Student: The target is a lipoyl-binding domain-containing protein from Pseudoalteromonas: MDIKVPELKGVMGKATISAIYVNEGDTVVRDQTLFDVDFDKVVLEVVAASAGVVHSFSAKQGDLAISDQVVMQLREIAVAEQTTSEQ

The starting antibody Fv, with heavy (HC) and light (LC) chains each numbered sequentially, is: VH: EVQLEESGPELVRPGTSVKISCKASGYDDDDLYIGWVKQRPGHGFEWIGDIIAIIDRTTNNEKFRGKAILTADTSSSTAYMQLSSLTSEDSAVYFCARLLRRRKKVDYWGQGTSVTVSS VL: DIVLTQAAFSNPVTLGASASISCRSSKSLVHANGNTYLYWYLQKPGQSPQLLIYQVSNRFSGAPDRFSGSGSGTDFTLRISRVEAEDVGVYYCAQSVNLLYTFGGGTKLEIK

Backbone model:
């Protein structure tokens, strides 16, 4: 699953990928913060939509952030019987 | 000085909708970034959601999905929350509040808008 | 959801004494960036909440220096030295670790 920069609606060129909190091969849980996008005085947190393993970086910290740009891929863990949907 | 001025009290019937405004002033250095909070006796504060006006991005508490719609108008520095299909459980005081996501804090609150849903 | 638990009432205090208000979180409030996002608000009767303490221990502008915050991870305390009559109200802890902000149930400060 591709993990993308969210839609930035007219602020393209003013936004950067300001922090990446995970490394290749890290296991993450649902809602865990993966990276930040900074623009002006606002920080957008991009979180994991599901549990998985971080795979394939396509961008790095300090890059300009572009709407729908792929930053990394998440390989979903096959543990569906332990989904957070039962919380 | 940052000030958030909410629209006046609402007395409405069940099944109708209401739209609350939150006008921000003193926002010289920050984008319009507004959160909404519900307060009822016995239920404390509940976060409804927030809007980042410059990119028209909303984050909603799933509990309020379909209930609350957040919009903003940057030209007037005003955020809006529309509550739909009103029931007695929607009777509450609704606050708007300023978000500073760089420091992840809520610092200034509006005066609150009382919504009373009565049959 | 991160649940914040507060007692509904503080122990009654005399004017000029110290008061402590506790907040316990069901999960760690330490963000991936290393910061701890725990806040304290005061709501005086008939008023909107006002921010006193952000990120555990930092006083917000205008908060009296007799307010201090401490704690780590899941256990937090607001301390009020030399309580004044104007301190009466309900004190709420709140967290902003993730996108869903949550609040404690509030602790009413009582003066005897």
């Amino acid at each position: 699953m591709d993990i993308k920069v969210p839609e930035l609606k007219g602020v393209m060129g003013k936004a950067t990928i300001s922090a990446i909190y995970v490394n290749e091969g890290d296991t993450v849980v649902r809602d865990q913060t993966l990276f930040d996008v900074d623009f002006d005085k606002v920080v957008l947190e991009v979180v994991a939509a599901s549990a998985g393993v971080v795979h394939s970086f396509s961008a790095k910290q300090g890059d300009l952030a572009i709407s729908d740009q792929v930053v990394m891929q998440l390989r979903e863990i096959a543990v569906a019987e332990q989904t957070t949907s039962e919380q | 000085e940052v000030q958030l001025e909410e629209s006046g009290p609402e007395l409405v019937r069940p099944g109708t909708s209401v739209k609350i405004s939150c006008k921000a002033s003193g926002y010289d250095d920050d984008d319009l970034y507004i959160g909404w909070v519900k307060q009822r006796p016995g239920h404390g504060f509940e976060w409804i959601g927030d809007i980042i006006a410059i990119i028209d991005r909303t984050t909603n508490n799933e509990k309020f999905r379909g209930k609350a719609i957040l919009t903003a108008d940057t030209s007037s520095s005003t955020a809006y929350m529309q509550l739909s299909s009103l029931t007695s459980e929607d009777s509450a005081v609704y606050f708007c509040a300023r978000l500073l996501r760089r420091r992840k804090k809520v610092d200034y609150w509006g005066q609150g808008t009382s919504v009373t849903v009565s049959s | 959801d991160i649940v914040l638990t507060q007692a509904a009432f503080s122990n009654p205090v005399t004017l000029g004494a110290s008061a402590s208000i506790s907040c316990r979180s069901s999960k760690s409030l330490v963000h991936a960036n290393g910061n701890t996002y725990l806040y304290w608000y005061l709501q005086k009767p008939g008023q909107s909440p006002q921010l006193l303490i952000y990120q555990v221990s930092n006083r917000f502008s205008g908060a009296p220096d007799r307010f201090s915050g401490s704690g780590s991870g899941t256990d937090f305390t607001l301390r009020i030295s030399r309580v004044e009559a104007e301190d009466v109200g309900v004190y709420y802890c709140a967290q902003s670790v993730n996108l869903l902000y949550t609040f404690g149930g509030g602790t009413k400060l009582e003066i005897k």

Tutor: Every structure and change in binding here is predicted, not measured.

Student: Evaluate HC Asp31His, HC Ile52Trp and LC His31Asn: better binder, worse, or equivalent? Asp31 grazes target Phe39 and Val42, Ile52 packs against Val42, and His31 touches target Thr33 and hydrogen-bonds to Glu45.

Tutor: Far worse, as predicted. No reliable pose emerges, so the cause is unclear.

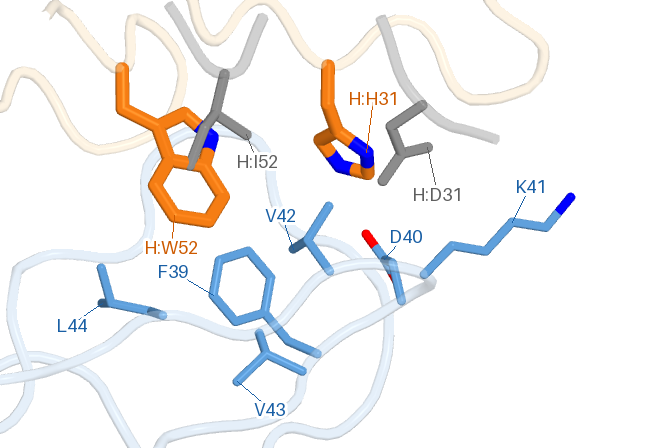
HC Ile52Trp and Asp31His near target Phe39 and Val42, with old side chains gray, new ones orange and target residues blue. Here and below, any dashes link polar atoms that lie close in one sampled model; the discussion ignores those that don't recur across predictions.

Student: Is complex formation favoured by HC Ile52Val and Ile55Val with LC Ser96Gly and Asn98Arg? The isoleucines cover target Val42, Leu8, Val11 and Phe39; the LC pair makes no stable contact.

Tutor: Favoured in the model, making this the current lead. Both valines meet target Leu44 and Arg98 reaches target Asp31, although LC His31 loses its Glu45 bond. Smaller side chains may fit this hydrophobic patch better.

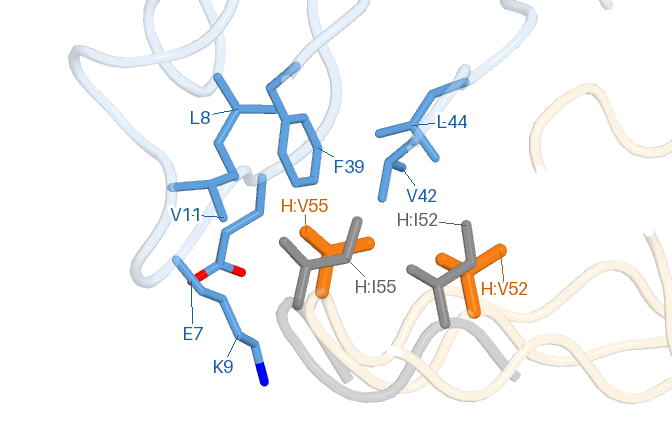
HC Ile55Val and Ile52Val by target Leu8 and Leu44.

Student: Is binding lower or higher after HC Arg57Ile, HC Arg101Asp and LC His31Lys? These positions touch target Pro6, Lys41 and Thr33, respectively.

Tutor: Predicted binding is far lower, with no dependable pose to explain why.

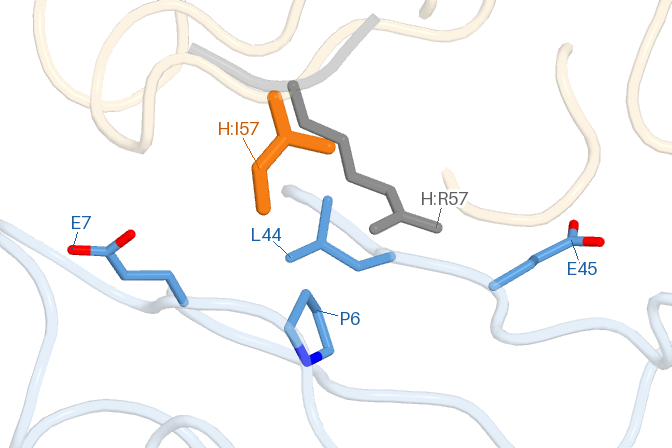
HC Arg57Ile near target Pro6 and Leu44.

Student: How do HC Tyr33Trp and Arg101Gly with LC His31Gln and Leu99Ile look? The originals contact target Val42, Lys41, Thr33, and Glu45 plus Val47, respectively.

Tutor: Poor; modelled binding deteriorates. Trp33 adds target Val43, but the pose shifts, Gln31 disengages and HC Lys104 loses its salt bridge to target Glu45, perhaps outweighing the gain.

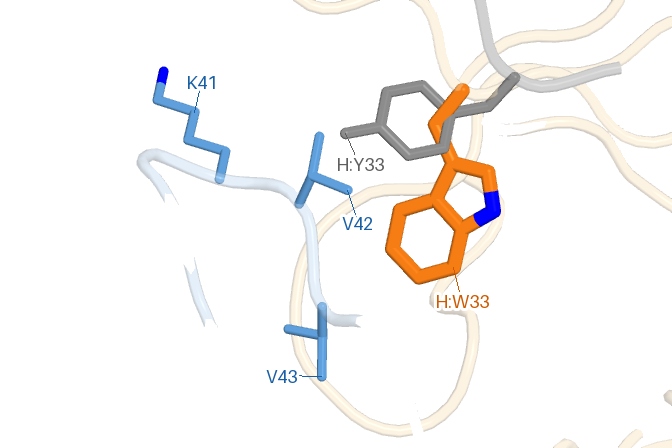
HC Tyr33Trp beside target Val42 and Val43.

Student: Evaluate HC Tyr33Met, Asp56Glu and Arg101His with LC Arg98Tyr. In order, the originals meet target Val42, Lys9 (a salt bridge), Lys41 and Asp31.

Tutor: A worse binder, by prediction. Glu56 keeps the bridge, but the other three contacts fade or vanish, plausibly explaining the decline.

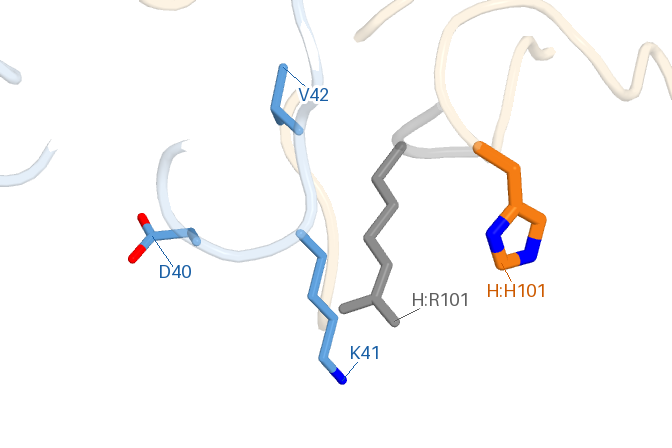
HC Arg101His near target Lys41.

Student: Do HC Asp29Tyr, HC Arg103Glu and LC Arg98Tyr favour the complex? Asp29 brushes target Lys41, Arg103 has no regular partner, and Arg98 lies against target Asp31.

Tutor: It is strongly disfavoured in the model. Tyr98 only skims target Asp31 and Gln32, and neither HC replacement engages. Such small changes hardly explain the drop.

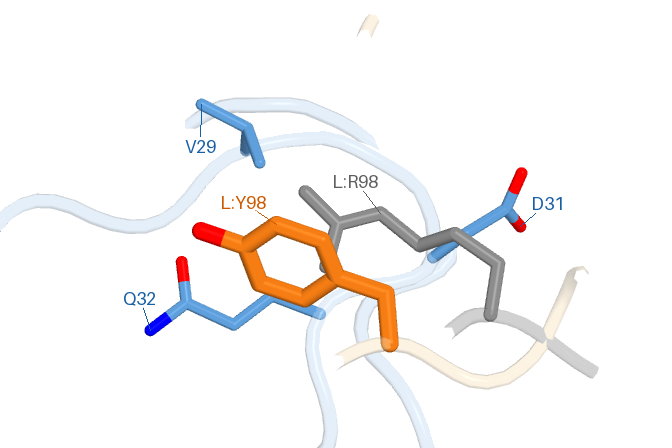
LC Arg98Tyr near target Asp31 and Gln32.

Student: Where does binding go with HC Asp56Glu, HC Arg57Leu and LC Ala32Asp? These sites meet target Lys9, Pro6 and Tyr21, respectively.

Tutor: Lower, the prediction says. All three contacts persist and Leu57 also touches target Leu44, so contacts don't explain it. Placing a charge against Tyr21's ring may be costly.

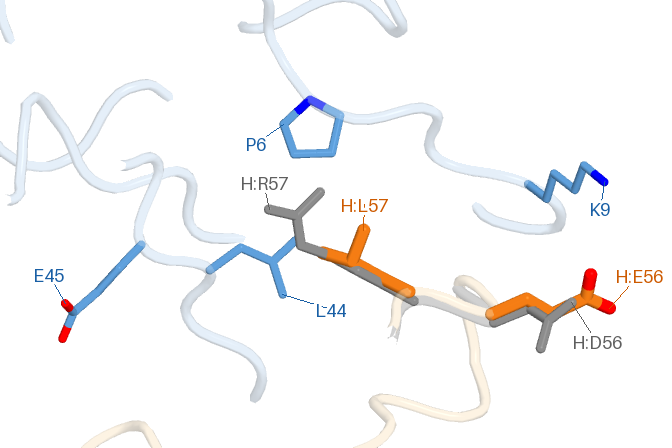
HC Arg57Leu and Asp56Glu by target Pro6, Leu44 and Lys9.

Student: How do HC Tyr33Ser, HC Arg103Asp and LC Leu100Ile look? Only Tyr33 has a consistent contact, with target Val42.

Tutor: Promising: predicted binding improves, and this becomes the current lead. None of the new residues holds the target, but LC His31 regains its hydrogen bond to Glu45, suggesting an indirect benefit.

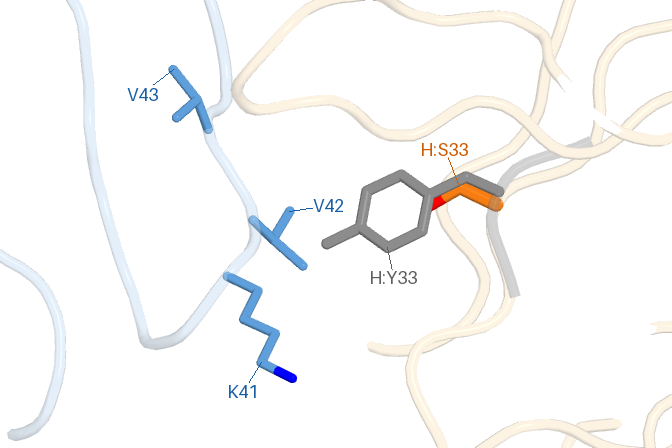
HC Tyr33Ser near target Val42.

Student: Evaluate HC Arg57His, HC Thr58Val and LC Val30Leu. Arg57 rests on target Pro6 and Leu44 and hydrogen-bonds to Glu45's backbone; the others lack lasting contacts.

Tutor: A better predicted binder, and now the current lead. His57 keeps the packing without the hydrogen bond, while Val58 and Leu30 stay off the target. A compact ring may suit this spot, though no substitution is isolated.

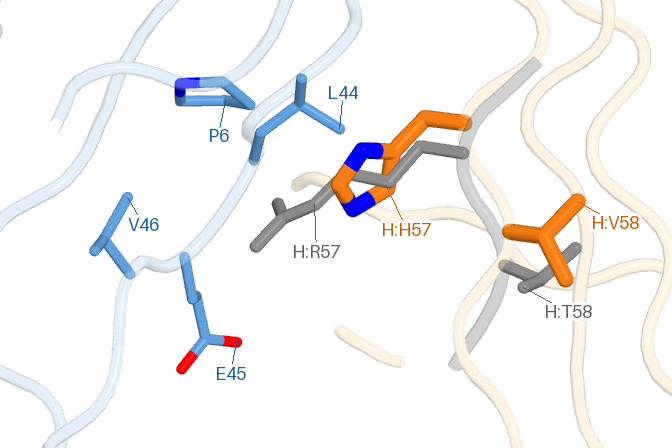
HC Arg57His and Thr58Val near target Pro6 and Leu44.

Student: Is the complex favoured by HC Asp29Phe, Asp30Thr and Ala53Pro? None of these positions reliably touches the target.

Tutor: Disfavoured, computationally. They still make no contact, but nearby packing at target Val42 rearranges. Proline might distort CDR-H2.

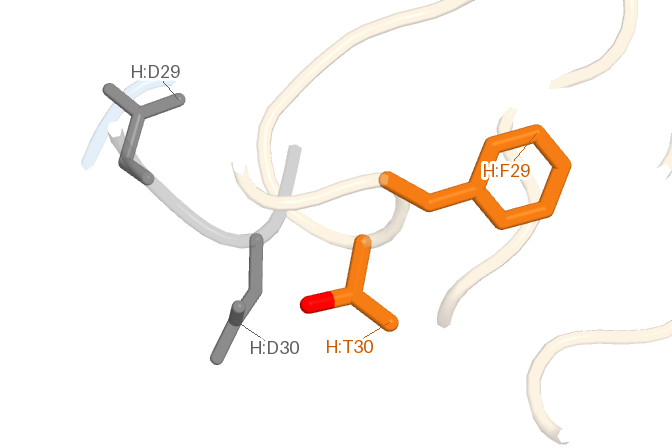
HC Asp29Phe and Asp30Thr, with the old binder overlaid on the new pose and no target residue close enough to draw.

Student: Does binding rise or fall after HC Ile54Thr, HC Asp56Leu and LC Leu99Ser? Ile54 covers target Val11 and Phe39, Asp56 pairs with Lys9, and Leu99 meets Glu45 and Val47.

Tutor: It is predicted to fall sharply. Thr54 barely reaches the target, and the other two let go. Losing both hydrophobic packing and a salt bridge is the likely cause.

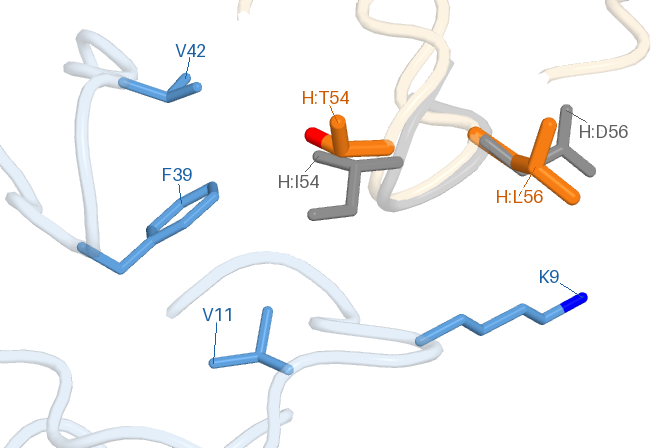
HC Ile54Thr and Asp56Leu near target Val11, Phe39 and Lys9.

Student: What about HC Asp29Asn, Val55Ile and Asp56Thr with LC Arg98Ile? Asp29 is free, Val55 sits on target Leu8, Val11 and Phe39, Asp56 bridges to Lys9, and Arg98 skims target Val29 through Gln32.

Tutor: Unremarkable, with modelled binding about unchanged, so the current lead stays. Ile55 keeps its patch and adds target Leu44. Thr56 hydrogen-bonds to Lys9, suggesting a neutral polar partner can serve.

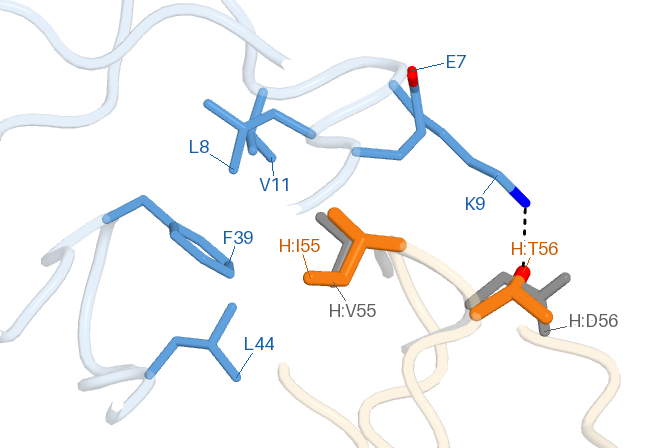
HC Val55Ile and Asp56Thr by target Leu8, Phe39 and Lys9.

Student: Evaluate HC Asp29Phe, HC Asp103Glu and LC Arg98Gln. Only Arg98 reaches the target, lightly, around Asp31.

Tutor: Essentially equivalent in the prediction. Gln98 grazes target Asp31 and the others remain unengaged, so these positions seem peripheral.

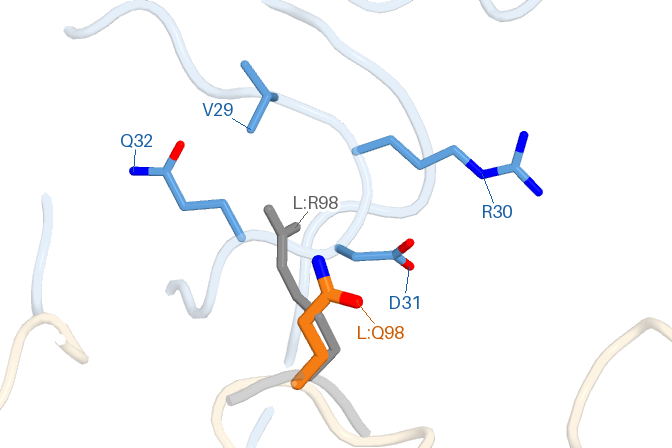
LC Arg98Gln near target Asp31.

Student: Is formation favoured by HC His57Phe with LC Asn33Leu and Arg98Tyr? His57 contacts target Pro6 and Leu44, Asn33 contacts Tyr21, and Arg98 brushes the Asp31 loop.

Tutor: Heavily disfavoured, as computed. Phe57 and Leu33 keep their partners and Tyr98 meets target Gln32, but HC Ile54 and Val55 both lose target Val11. The larger ring may displace CDR-H2.

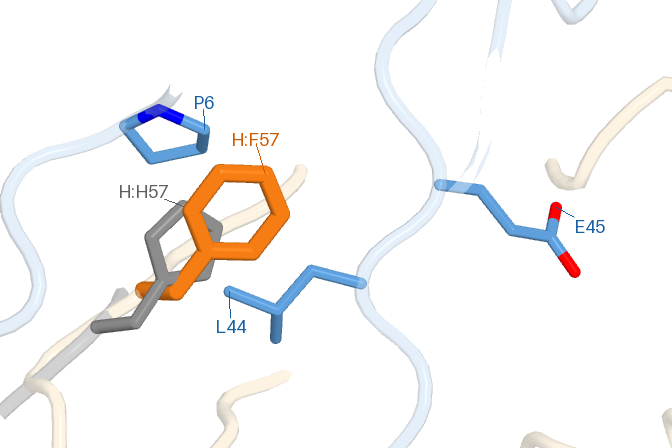
HC His57Phe by target Pro6 and Leu44.

Student: Is binding lower or higher after HC Asp29Pro, Ile54Met and Val55Leu with LC His31Asn? Asp29 is free, Ile54 and Val55 share target Val11 and Phe39, and His31 holds target Thr33 and Glu45.

Tutor: Much lower, by prediction. Met54 loses Phe39, Leu55 loses Val11, and Asn31 gives up both partners. Shape probably matters alongside hydrophobicity.

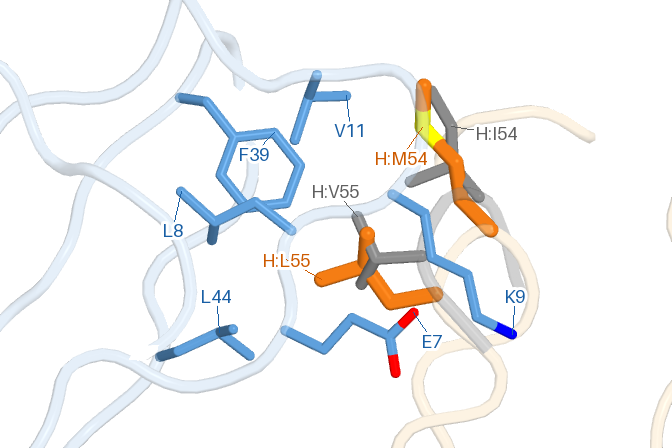
HC Val55Leu and Ile54Met near target Val11 and Phe39.

Student: How do HC Val55Asn, His57Trp and Arg102Phe look? Val55 covers the target's Phe39 patch and His57 its Pro6 and Leu44. Arg102 salt-bridges target Asp38, hydrogen-bonds to Asp40's backbone and touches Lys41 and Val43.

Tutor: Very poor; predicted binding drops steeply. Trp57 keeps its contacts, Asn55 trades Val11 and Phe39 for contacts including backbone hydrogen bonds, and Phe102 retains only Lys41. The new bonds apparently cannot repay those losses.

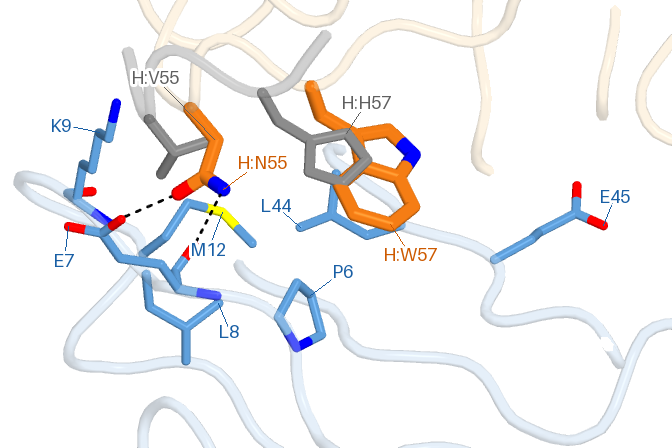
HC Val55Asn and His57Trp near target Glu7, Lys9 and Pro6.

Student: Evaluate HC Asp29Gln, Val52Tyr and Arg101Tyr with LC Asn33Ser. Asp29 is free; the others touch target Leu44, Val42 plus Val43, and Tyr21, respectively.

Tutor: A far worse binder in the model. Both tyrosines reach target Val42, but HC Ile54 loses Val11 and Phe39, and Ser33 scarcely meets Tyr21. Bulk at 52 may crowd out its neighbour.

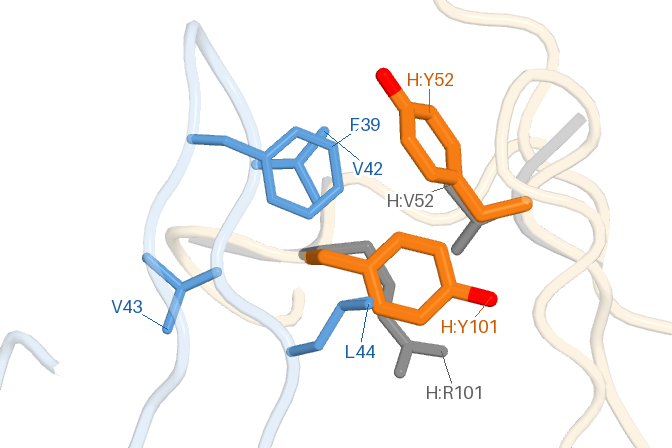
HC Arg101Tyr and Val52Tyr by target Phe39, Val42 and Leu44.

Student: Which design is best overall?

Tutor: The current lead, carrying HC Tyr33Ser, Ile52Val, Ile55Val, Arg57His, Thr58Val and Arg103Asp with LC Val30Leu, Ser96Gly, Asn98Arg and Leu100Ile: VH: EVQLEESGPELVRPGTSVKISCKASGYDDDDLSIGWVKQRPGHGFEWIGDIVAIVDHVTNNEKFRGKAILTADTSSSTAYMQLSSLTSEDSAVYFCARLLRRDKKVDYWGQGTSVTVSS VL: DIVLTQAAFSNPVTLGASASISCRSSKSLLHANGNTYLYWYLQKPGQSPQLLIYQVSNRFSGAPDRFSGSGSGTDFTLRISRVEAEDVGVYYCAQGVRLIYTFGGGTKLEIK

It is predicted to bind far better than the start, with moderate confidence in its interface.

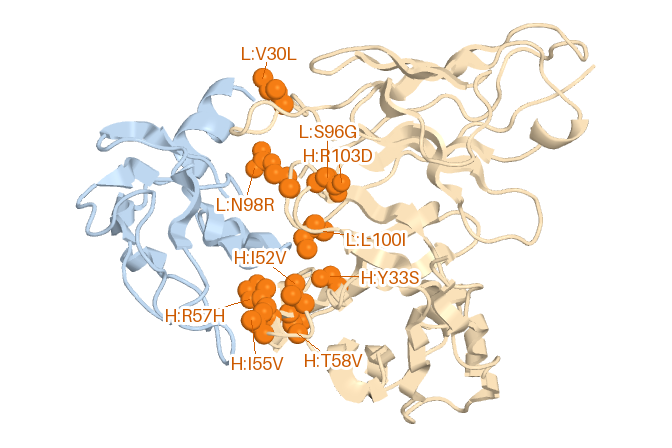
The final complex, target pale blue and binder pale orange, with side chains that differ from the start as orange spheres.

Student: What does this target want from a binder?

Tutor: Substitutions came in groups, so individual roles are inferred. The predictions favour compact, beta-branched hydrophobic residues at HC 52, 54 and 55 against target Leu8, Val11, Phe39 and Leu44, with HC His57 over Pro6. Around them they favour a short polar residue at HC 56 for target Lys9, HC Arg101 along Val42 and Val43, HC Arg102 for Asp38, and HC Lys104 and LC His31 for Glu45. LC Leu99 covers target Val47, while LC Ala32 and Asn33 meet Tyr21.

They argue against large aromatics at HC 52 or 57, tyrosine at LC 98, and replacing LC His31 or HC Arg101: every variant with such a substitution is predicted to bind worse.